The target is an EfeO-type cupredoxin-like domain-containing protein from bacteria.

Target sequence: MFKLLVPLLFIALQAHAADNEIQLVIRDHRFSPAEVRVPAGQKIKLQIHNQDATPEEFESHELNREKVIPGGAKATIYIGPLKAGRYPFFGEFNEKTARGVVIAE

Starting minibinder sequence: GPKALVREYSREAVAATGGRYEGLLRRLFQAIYELVDDDDPEPDPALSIPNRVESVYQAVMAFFEQNPNASFAAVDAFLRKKLASFQRWLRARQ

Folding the sequences together gives this model.
């Protein structure tokens, strides 16, 4: 009984430990995850790994950020502290598919 | 400082494209040159003028990697978009 609770608590704790440090992947000209939930009022570290061979971009007018990530490369983008809300982003080289939103709550 | 860095990127971009788009490229980087201030120390990397100028340069190089024979109209439109984005960033930075 208690042994099963320890694994569930450990899983939940791991999820909370990543709240202000978020991983994004670019692959097949798409961001994953496309919806990025972050705590409002905190500085957030976005870790972006472009797994495509071609360059891509993280661009957001609402976040005031624009960063090109070469094919295969990683980049770090700091955002916030954000007020609660929705902050769209996109990749300029594949705007039709490389899209997402940061949701601060 | 940032002004010298902008000049260097202008020369590098022109050279990398074989001089084909020299007028358009120099116009972009000259406009950025006029907007930046060497007396603007900023410790936050997300607000750093040198880092943002590098991002503009990288975007220009990535555009030509993806579009090696772009028309003058396509290049002009892309560069105008990058300048507008830089101006918007700079205003919001304050």
């Amino acid at each position: 009984m208690f042994k099963l609770l320890v694994p569930l608590l450990f899983i939940a704790l791991q999820a909370h430990a990543a709240d202000n440090e978020i991983q994004l992947v670019i692959r097949d000209h798409r961001f994953s995850p496309a919806e990025v939930r972050v705590p409002a009022g905190q500085k957030i570290k976005l870790q972006i790994h472009n797994q495509d061979a071609t360059p891509e971009e993280f661009e957001s007018h609402e976040l005031n950020r624009e960063k090109v990530i070469p094919g295969g490369a990683k980049a770090t983008i700091y955002i916030g502290p954000l007020k609660a809300g929705r902050y769209p982003f996109f990749g300029e080289f594949n705007e039709k598919t490389a899209r997402g939103v940061v949701i601060a709550e | 400082g940032p002004k010298a860095l902008v000049r260097e990127y202008s020369r590098e971009a022109v050279a990398a494209t074989g001089g084909r788009y020299e007028g358009l490229l120099r116009r972009l980087f000259q406009a950025i040159y006029e907007l930046v201030d060497d007396d603007d120390p900023e410790p936050d990397p997300a607000l750093s003028i040198p880092n943002r100028v590098e991002s503009v340069y990288q975007a220009v190089m990535a555009f030509f990697e993806q579009n090696p024979n772009a028309s003058f109209a396509a290049v002009d439109a892309f560069l105008r978009k990058k300048l507008a984005s830089f101006q918007r960033w700079l205003r919001a930075r304050q």

Nothing here is measured in a lab: the structures and the effect of every substitution are computed predictions.

## Mutant 1: R52M

In comparison to the starting design, the first incumbent, the binder carrying R52M shows a predicted loss of affinity. R52, in binder helix 3, forms a salt bridge with target E66. Methionine has no charge to offer, which may be why the mutant cannot be placed reliably on the target. The incumbent stays.

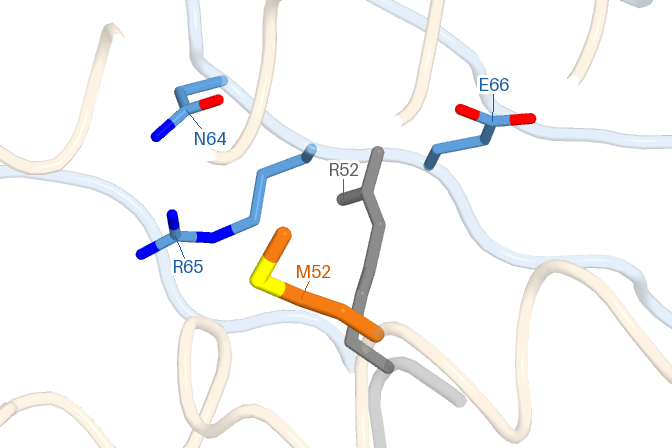
R52M, with the old side chain in gray, the new one in orange, and target N64, R65 and E66 in blue. Throughout, dashed lines are the polar contacts of just the one model drawn; the discussion ignores those that don't recur across predictions.

## Mutant 2: S85R

S85R is flagged as probably indistinguishable from the incumbent in predicted binding. S85, in binder helix 4, hydrogen-bonds to target E66. Arginine instead forms salt bridges with target E59 and E92 and lies against E59, H61 and F90, while binder K81 loses its packing against target E92. Gains and losses may cancel, and serine stays.

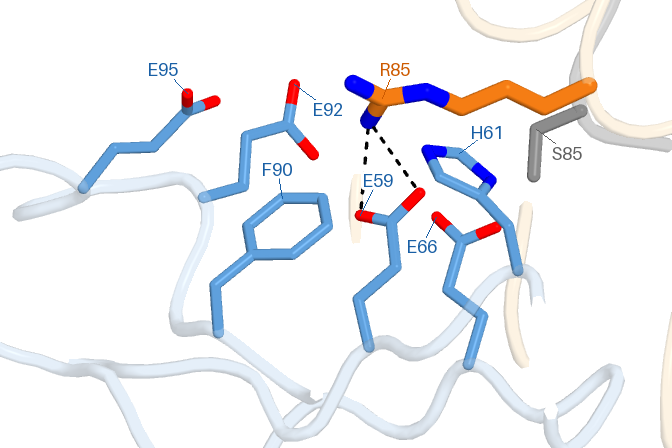
S85R with target E59, H61, E66, F90, E92 and E95.

## Mutant 3: R52V

The predicted effect of R52V on binding is negative. Short, nonpolar valine cannot reproduce the salt bridge to target E66, and no dependable binding mode emerges. Together with R52M, this suggests that a hydrophobic side chain is a poor stand-in here, so R52 is retained.

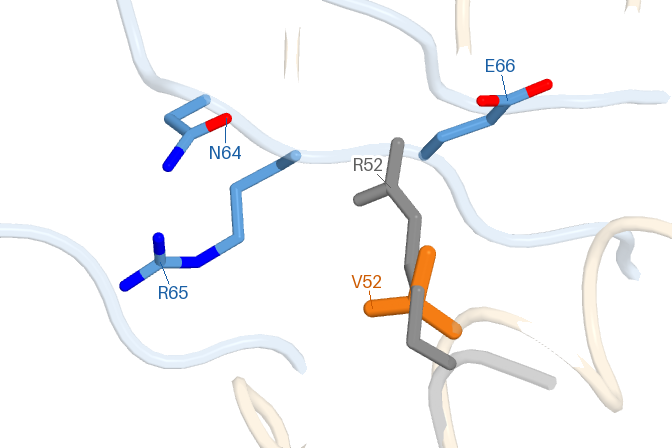
R52V beside target N64, R65 and E66.

## Mutant 4: W89F

W89F seems to help modelled binding. W89, in binder helix 4, rests against target N64, which the smaller phenylalanine only grazes. Elsewhere, binder R52 gains a hydrogen bond to the backbone of target N64, and binder F78 and K82 gain packing against target F93 and E92, respectively. Trimming the ring may let the helices settle more closely. This mutant becomes the incumbent.

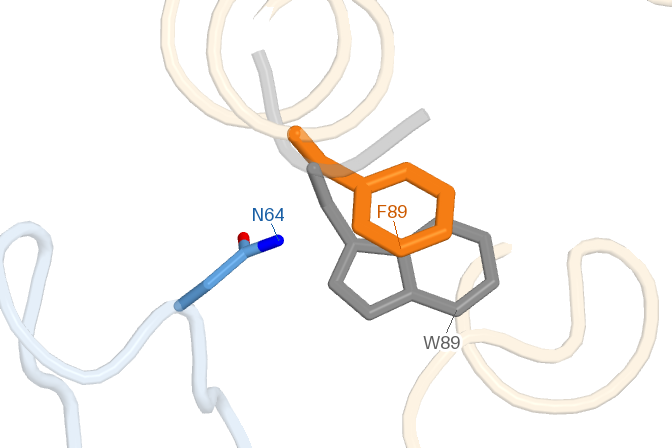
W89F next to target N64.

## Mutant 5: A59E/K82E/A92F

With A59E/K82E/A92F, the binder is predicted to bind the target far less avidly. In the incumbent, K82 in helix 4 forms salt bridges with target E57, E59, E66 and E92. Binder A59 in helix 3 brushes target E57, V68 and F93, and binder A92 in helix 4 brushes target N64.

The mutant has no reliable placement and is dropped. Two new carboxylates facing an acidic patch make repulsion a likely cause, though no single substitution can be blamed.

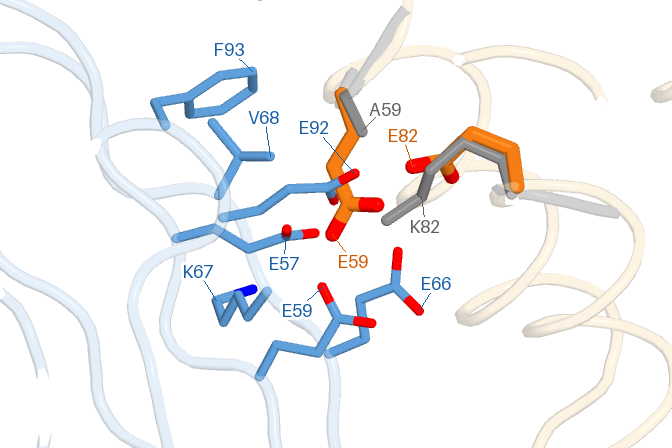
K82E and A59E laid onto the earlier design's pose, with target E57, E59, E66 and E92 among the residues drawn.

## Mutant 6: A59S

A59S probably improves binding, according to the prediction. Where alanine only skims target E57, V68 and F93, serine hydrogen-bonds to E57. A small hydroxyl plausibly suits this spot because it engages the carboxylate with little added bulk. Binder Q66 also trades packing against target T54 for F93, and binder K82 loses its contacts with target E92. The incumbent is now W89F/A59S.

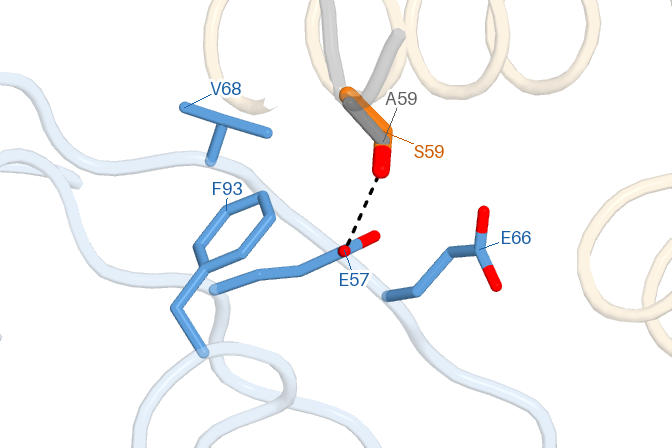
A59S with target E57, E66, V68 and F93.

## Mutant 7: R52K

In comparison to the incumbent, the binder carrying R52K shows a large loss of computed affinity. Binder R52 now hydrogen-bonds to the backbone of target N64, and both packs against target E66 and forms a salt bridge with it. Lysine keeps only the salt bridge. Charge alone appears insufficient without arginine's flat guanidinium group and its several hydrogen-bond donors. Arginine stays.

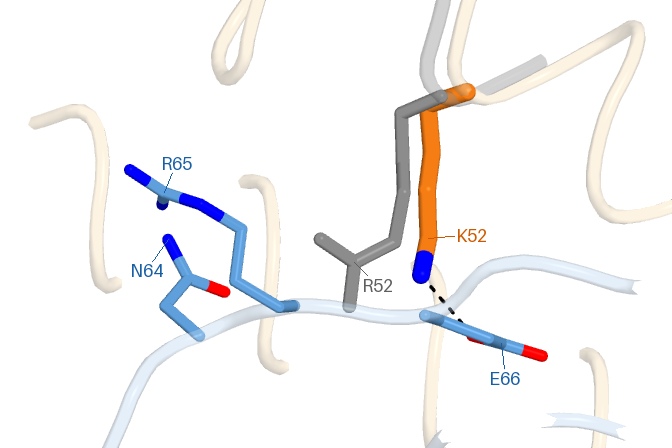
R52K near target N64, R65 and E66.

## Mutant 8: R52Y

R52Y is flagged as probably much looser than the incumbent in predicted binding. Tyrosine lies against target E66 and hydrogen-bonds to it, and binder L47 gains contact with target R65. However, the salt bridge and the bond to the target N64 backbone are gone, and a neutral ring apparently cannot make up for them. The mutant is set aside.

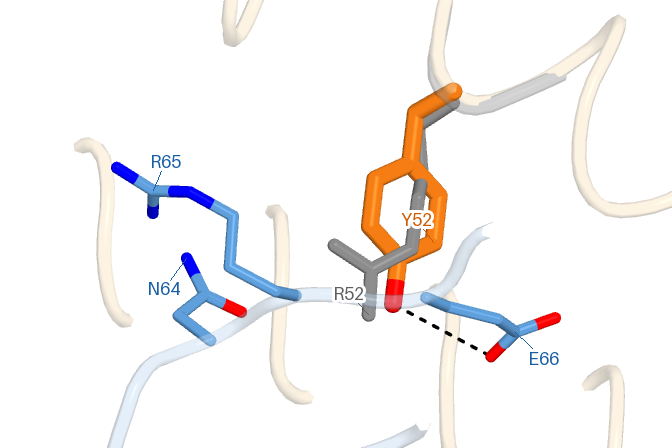
R52Y alongside target N64, R65 and E66.

## Mutant 9: E65M

The computed effect of E65M on binding is neutral. In binder helix 3, glutamate and methionine both lean on target P55, suggesting that this contact depends more on side-chain carbons than on charge. Binder A92 picks up packing against target N64 without evident benefit. The incumbent keeps E65.

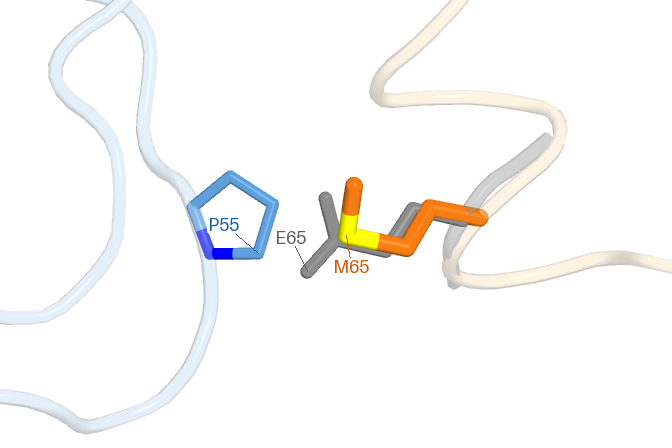
E65M next to target P55.

## Mutant 10: K81R

K81R seems to hurt predicted binding. K81, in binder helix 4, forms salt bridges with target E92 and E95, whereas arginine pairs only with E92. Binder K82 regains its bridge to target E92, but binder R52 loses its hold on target E66, and binder S59 its bond to target E57. The bulkier group may shift the binder enough to disturb these contacts. Lysine stays.

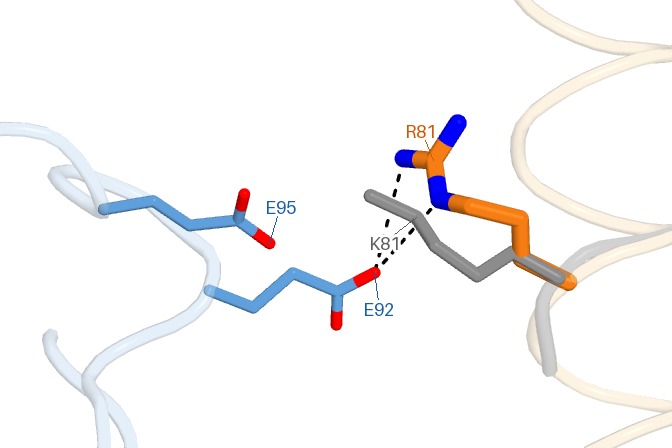
K81R with target E92 and E95.

## Mutant 11: S85N

With S85N, the binder is expected to bind the target much as before. In the incumbent, S85 hydrogen-bonds to target E59 and E66, and asparagine keeps only the bond to E59. As with S85R, the exact polar contacts at this position seem to count for little. The substitution is not carried forward.

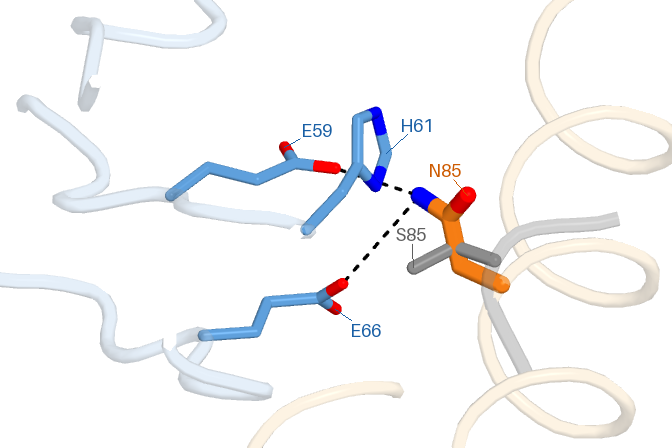
S85N among target E59, H61 and E66.

## Mutant 12: K82H

K82H probably impairs binding severely, going by the prediction. Binder K82 forms salt bridges with target E57, E59 and E66, and with histidine no trustworthy complex is obtained. Shorter and mostly uncharged at neutral pH, histidine presumably cannot balance this cluster of carboxylates. The incumbent stands.

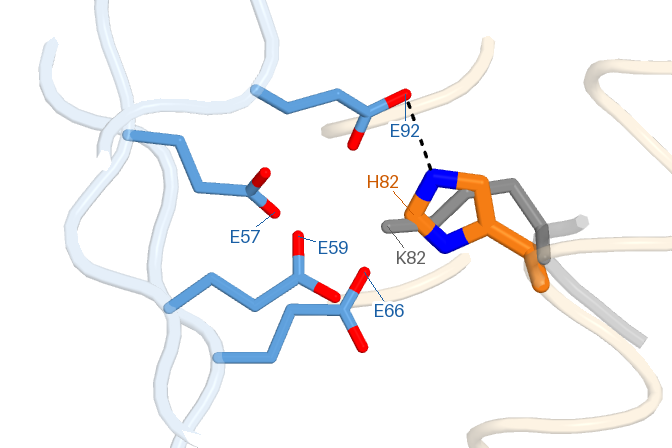
K82H with target E57, E59, E66 and E92.

## Mutant 13: K81H

In comparison to the incumbent, the binder carrying K81H shows a loss of predicted affinity. A hydrogen bond to target E92 replaces the salt bridges to E92 and E95, and binder Q66 comes away from target F93. Both histidine and arginine miss target E95, so lysine's advantage may lie in engaging the two glutamates together. K81 is retained.

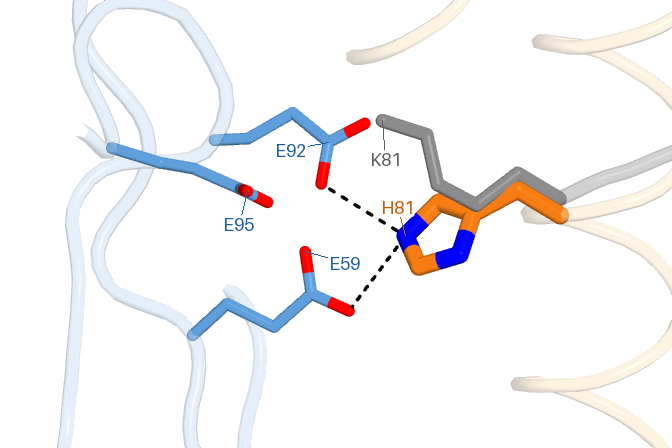
K81H beside target E92 and E95.

## Mutant 14: S55R

S55R is flagged as probably far looser than the incumbent in modelled binding. S55, in binder helix 3, hydrogen-bonds to the backbone of target E66, while the mutant finds no convincing way to sit on the target. Serine must be close to reach a backbone, so there is likely no room for arginine, even with its complementary charge. Serine stays.

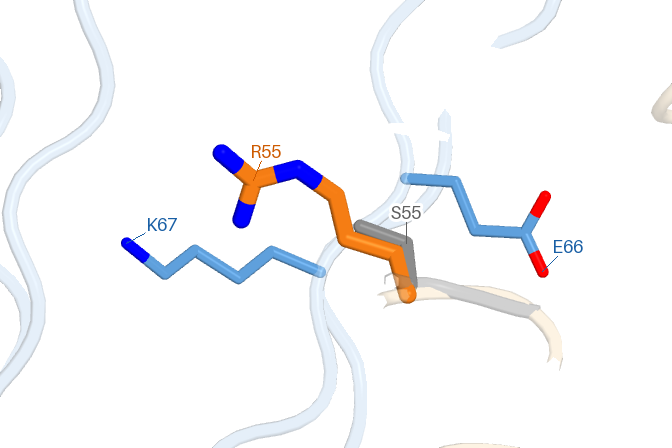
S55R near target E66 and K67.

## Mutant 15: F78R/K82A/R88V

The predicted effect of F78R/K82A/R88V on binding is strongly negative. All three positions lie in binder helix 4: F78 rests on target E92 and F93, K82 pairs with target E57, E59 and E66, and R88 packs against and hydrogen-bonds to target H61.

The mutant's position on the target is uncertain, and it is dropped. Given K82H, losing that lysine could be enough, but the three effects cannot be separated.

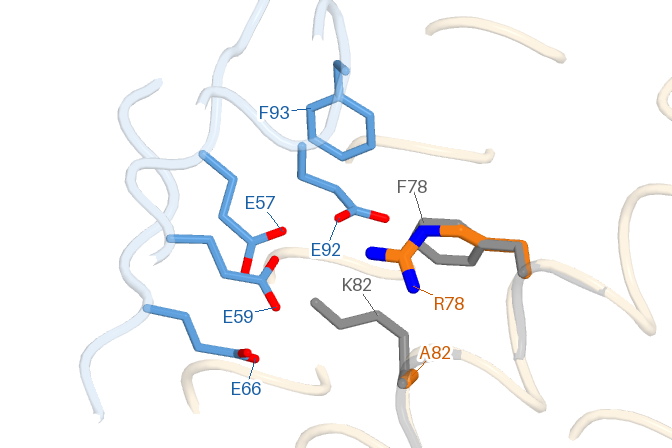
K82A and F78R laid onto the earlier design's pose, with target E57, E59, E66, E92 and F93.

## Mutant 16: L47F

L47F seems to hurt computed binding badly. L47, in a binder loop, makes only glancing contact with target N64 and R65, and phenylalanine just grazes N64. Binder Q66 swaps packing against target F93 for T54. These small changes do not explain so large a loss. The incumbent keeps leucine.

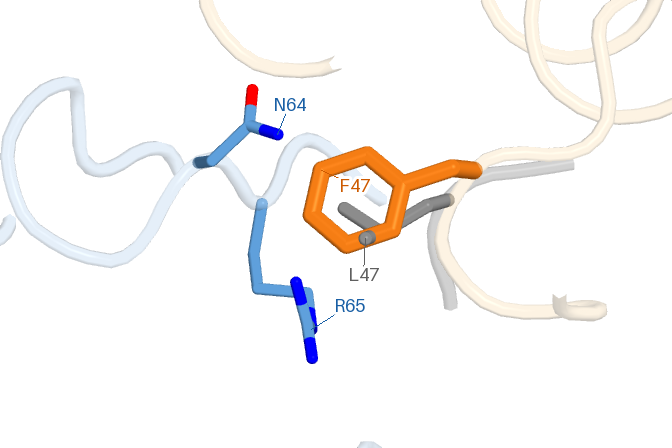
L47F with target N64 and R65.

## Mutant 17: V6I/Q66L/S85G

With V6I/Q66L/S85G, the prediction is that the binder may well bind the target more avidly. Q66, in binder helix 3, lies against target P55 and F93, and leucine covers both plus T54. Binder position 6, in helix 1, has no lasting target contact before or after, and G85 gives up serine's hydrogen bonds to target E59 and E66.

A better nonpolar match to the proline and phenylalanine rings is plausible, but no mutant isolates any of these substitutions. All three are carried forward.

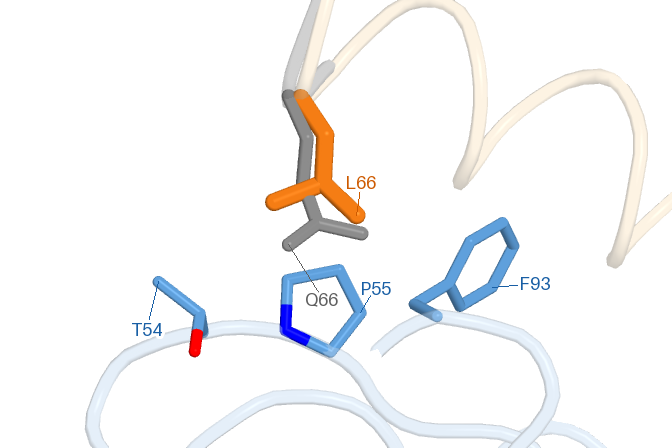
Q66L with target T54, P55 and F93.

## The resulting design

The best design overall carries V6I/A59S/Q66L/S85G/W89F. It is predicted to bind far better than the starting design, with a confidently modelled interface.

Final sequence: GPKALIREYSREAVAATGGRYEGLLRRLFQAIYELVDDDDPEPDPALSIPNRVESVYQSVMAFFELNPNASFAAVDAFLRKKLAGFQRFLRARQ

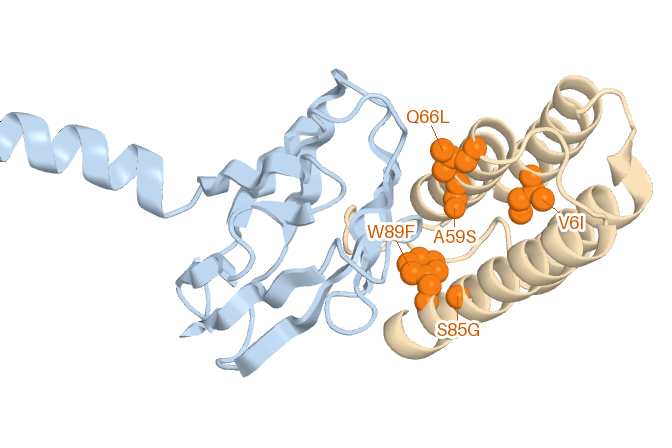
The whole final complex, with the target in pale blue, the binder in pale orange, and side chains that differ from the start as orange spheres.

## What this target wants from a binder

The predictions favor two helices that meet an acidic surface with particular basic side chains. In binder helix 4, that means lysine at 82 for the target's strand residues E57, E59 and E66, and lysine at 81 for its loop residues E92 and E95. In helix 3 it means arginine at 52, which in the final design hydrogen-bonds to target N64 and lies against E66. Small hydroxyl side chains suit binder positions 55 and 59, reaching the target's E66 backbone and E57, respectively.

Beside these polar contacts, the favored design covers the target's T54, P55 and F93 patch with nonpolar binder residues A62, L66 and F78. Binder R88 engages target H61, though it is never varied alone. Phenylalanine is preferred to tryptophan at binder position 89, while positions 65 and 85 tolerate the replacements tried.

The predictions argue against replacing binder R52, K81 or K82, and at 52 and 81 even a swap that preserves the charge fares worse. They also disfavor arginine at binder position 55, phenylalanine at 47 and, less certainly, acidic side chains facing the target's glutamates.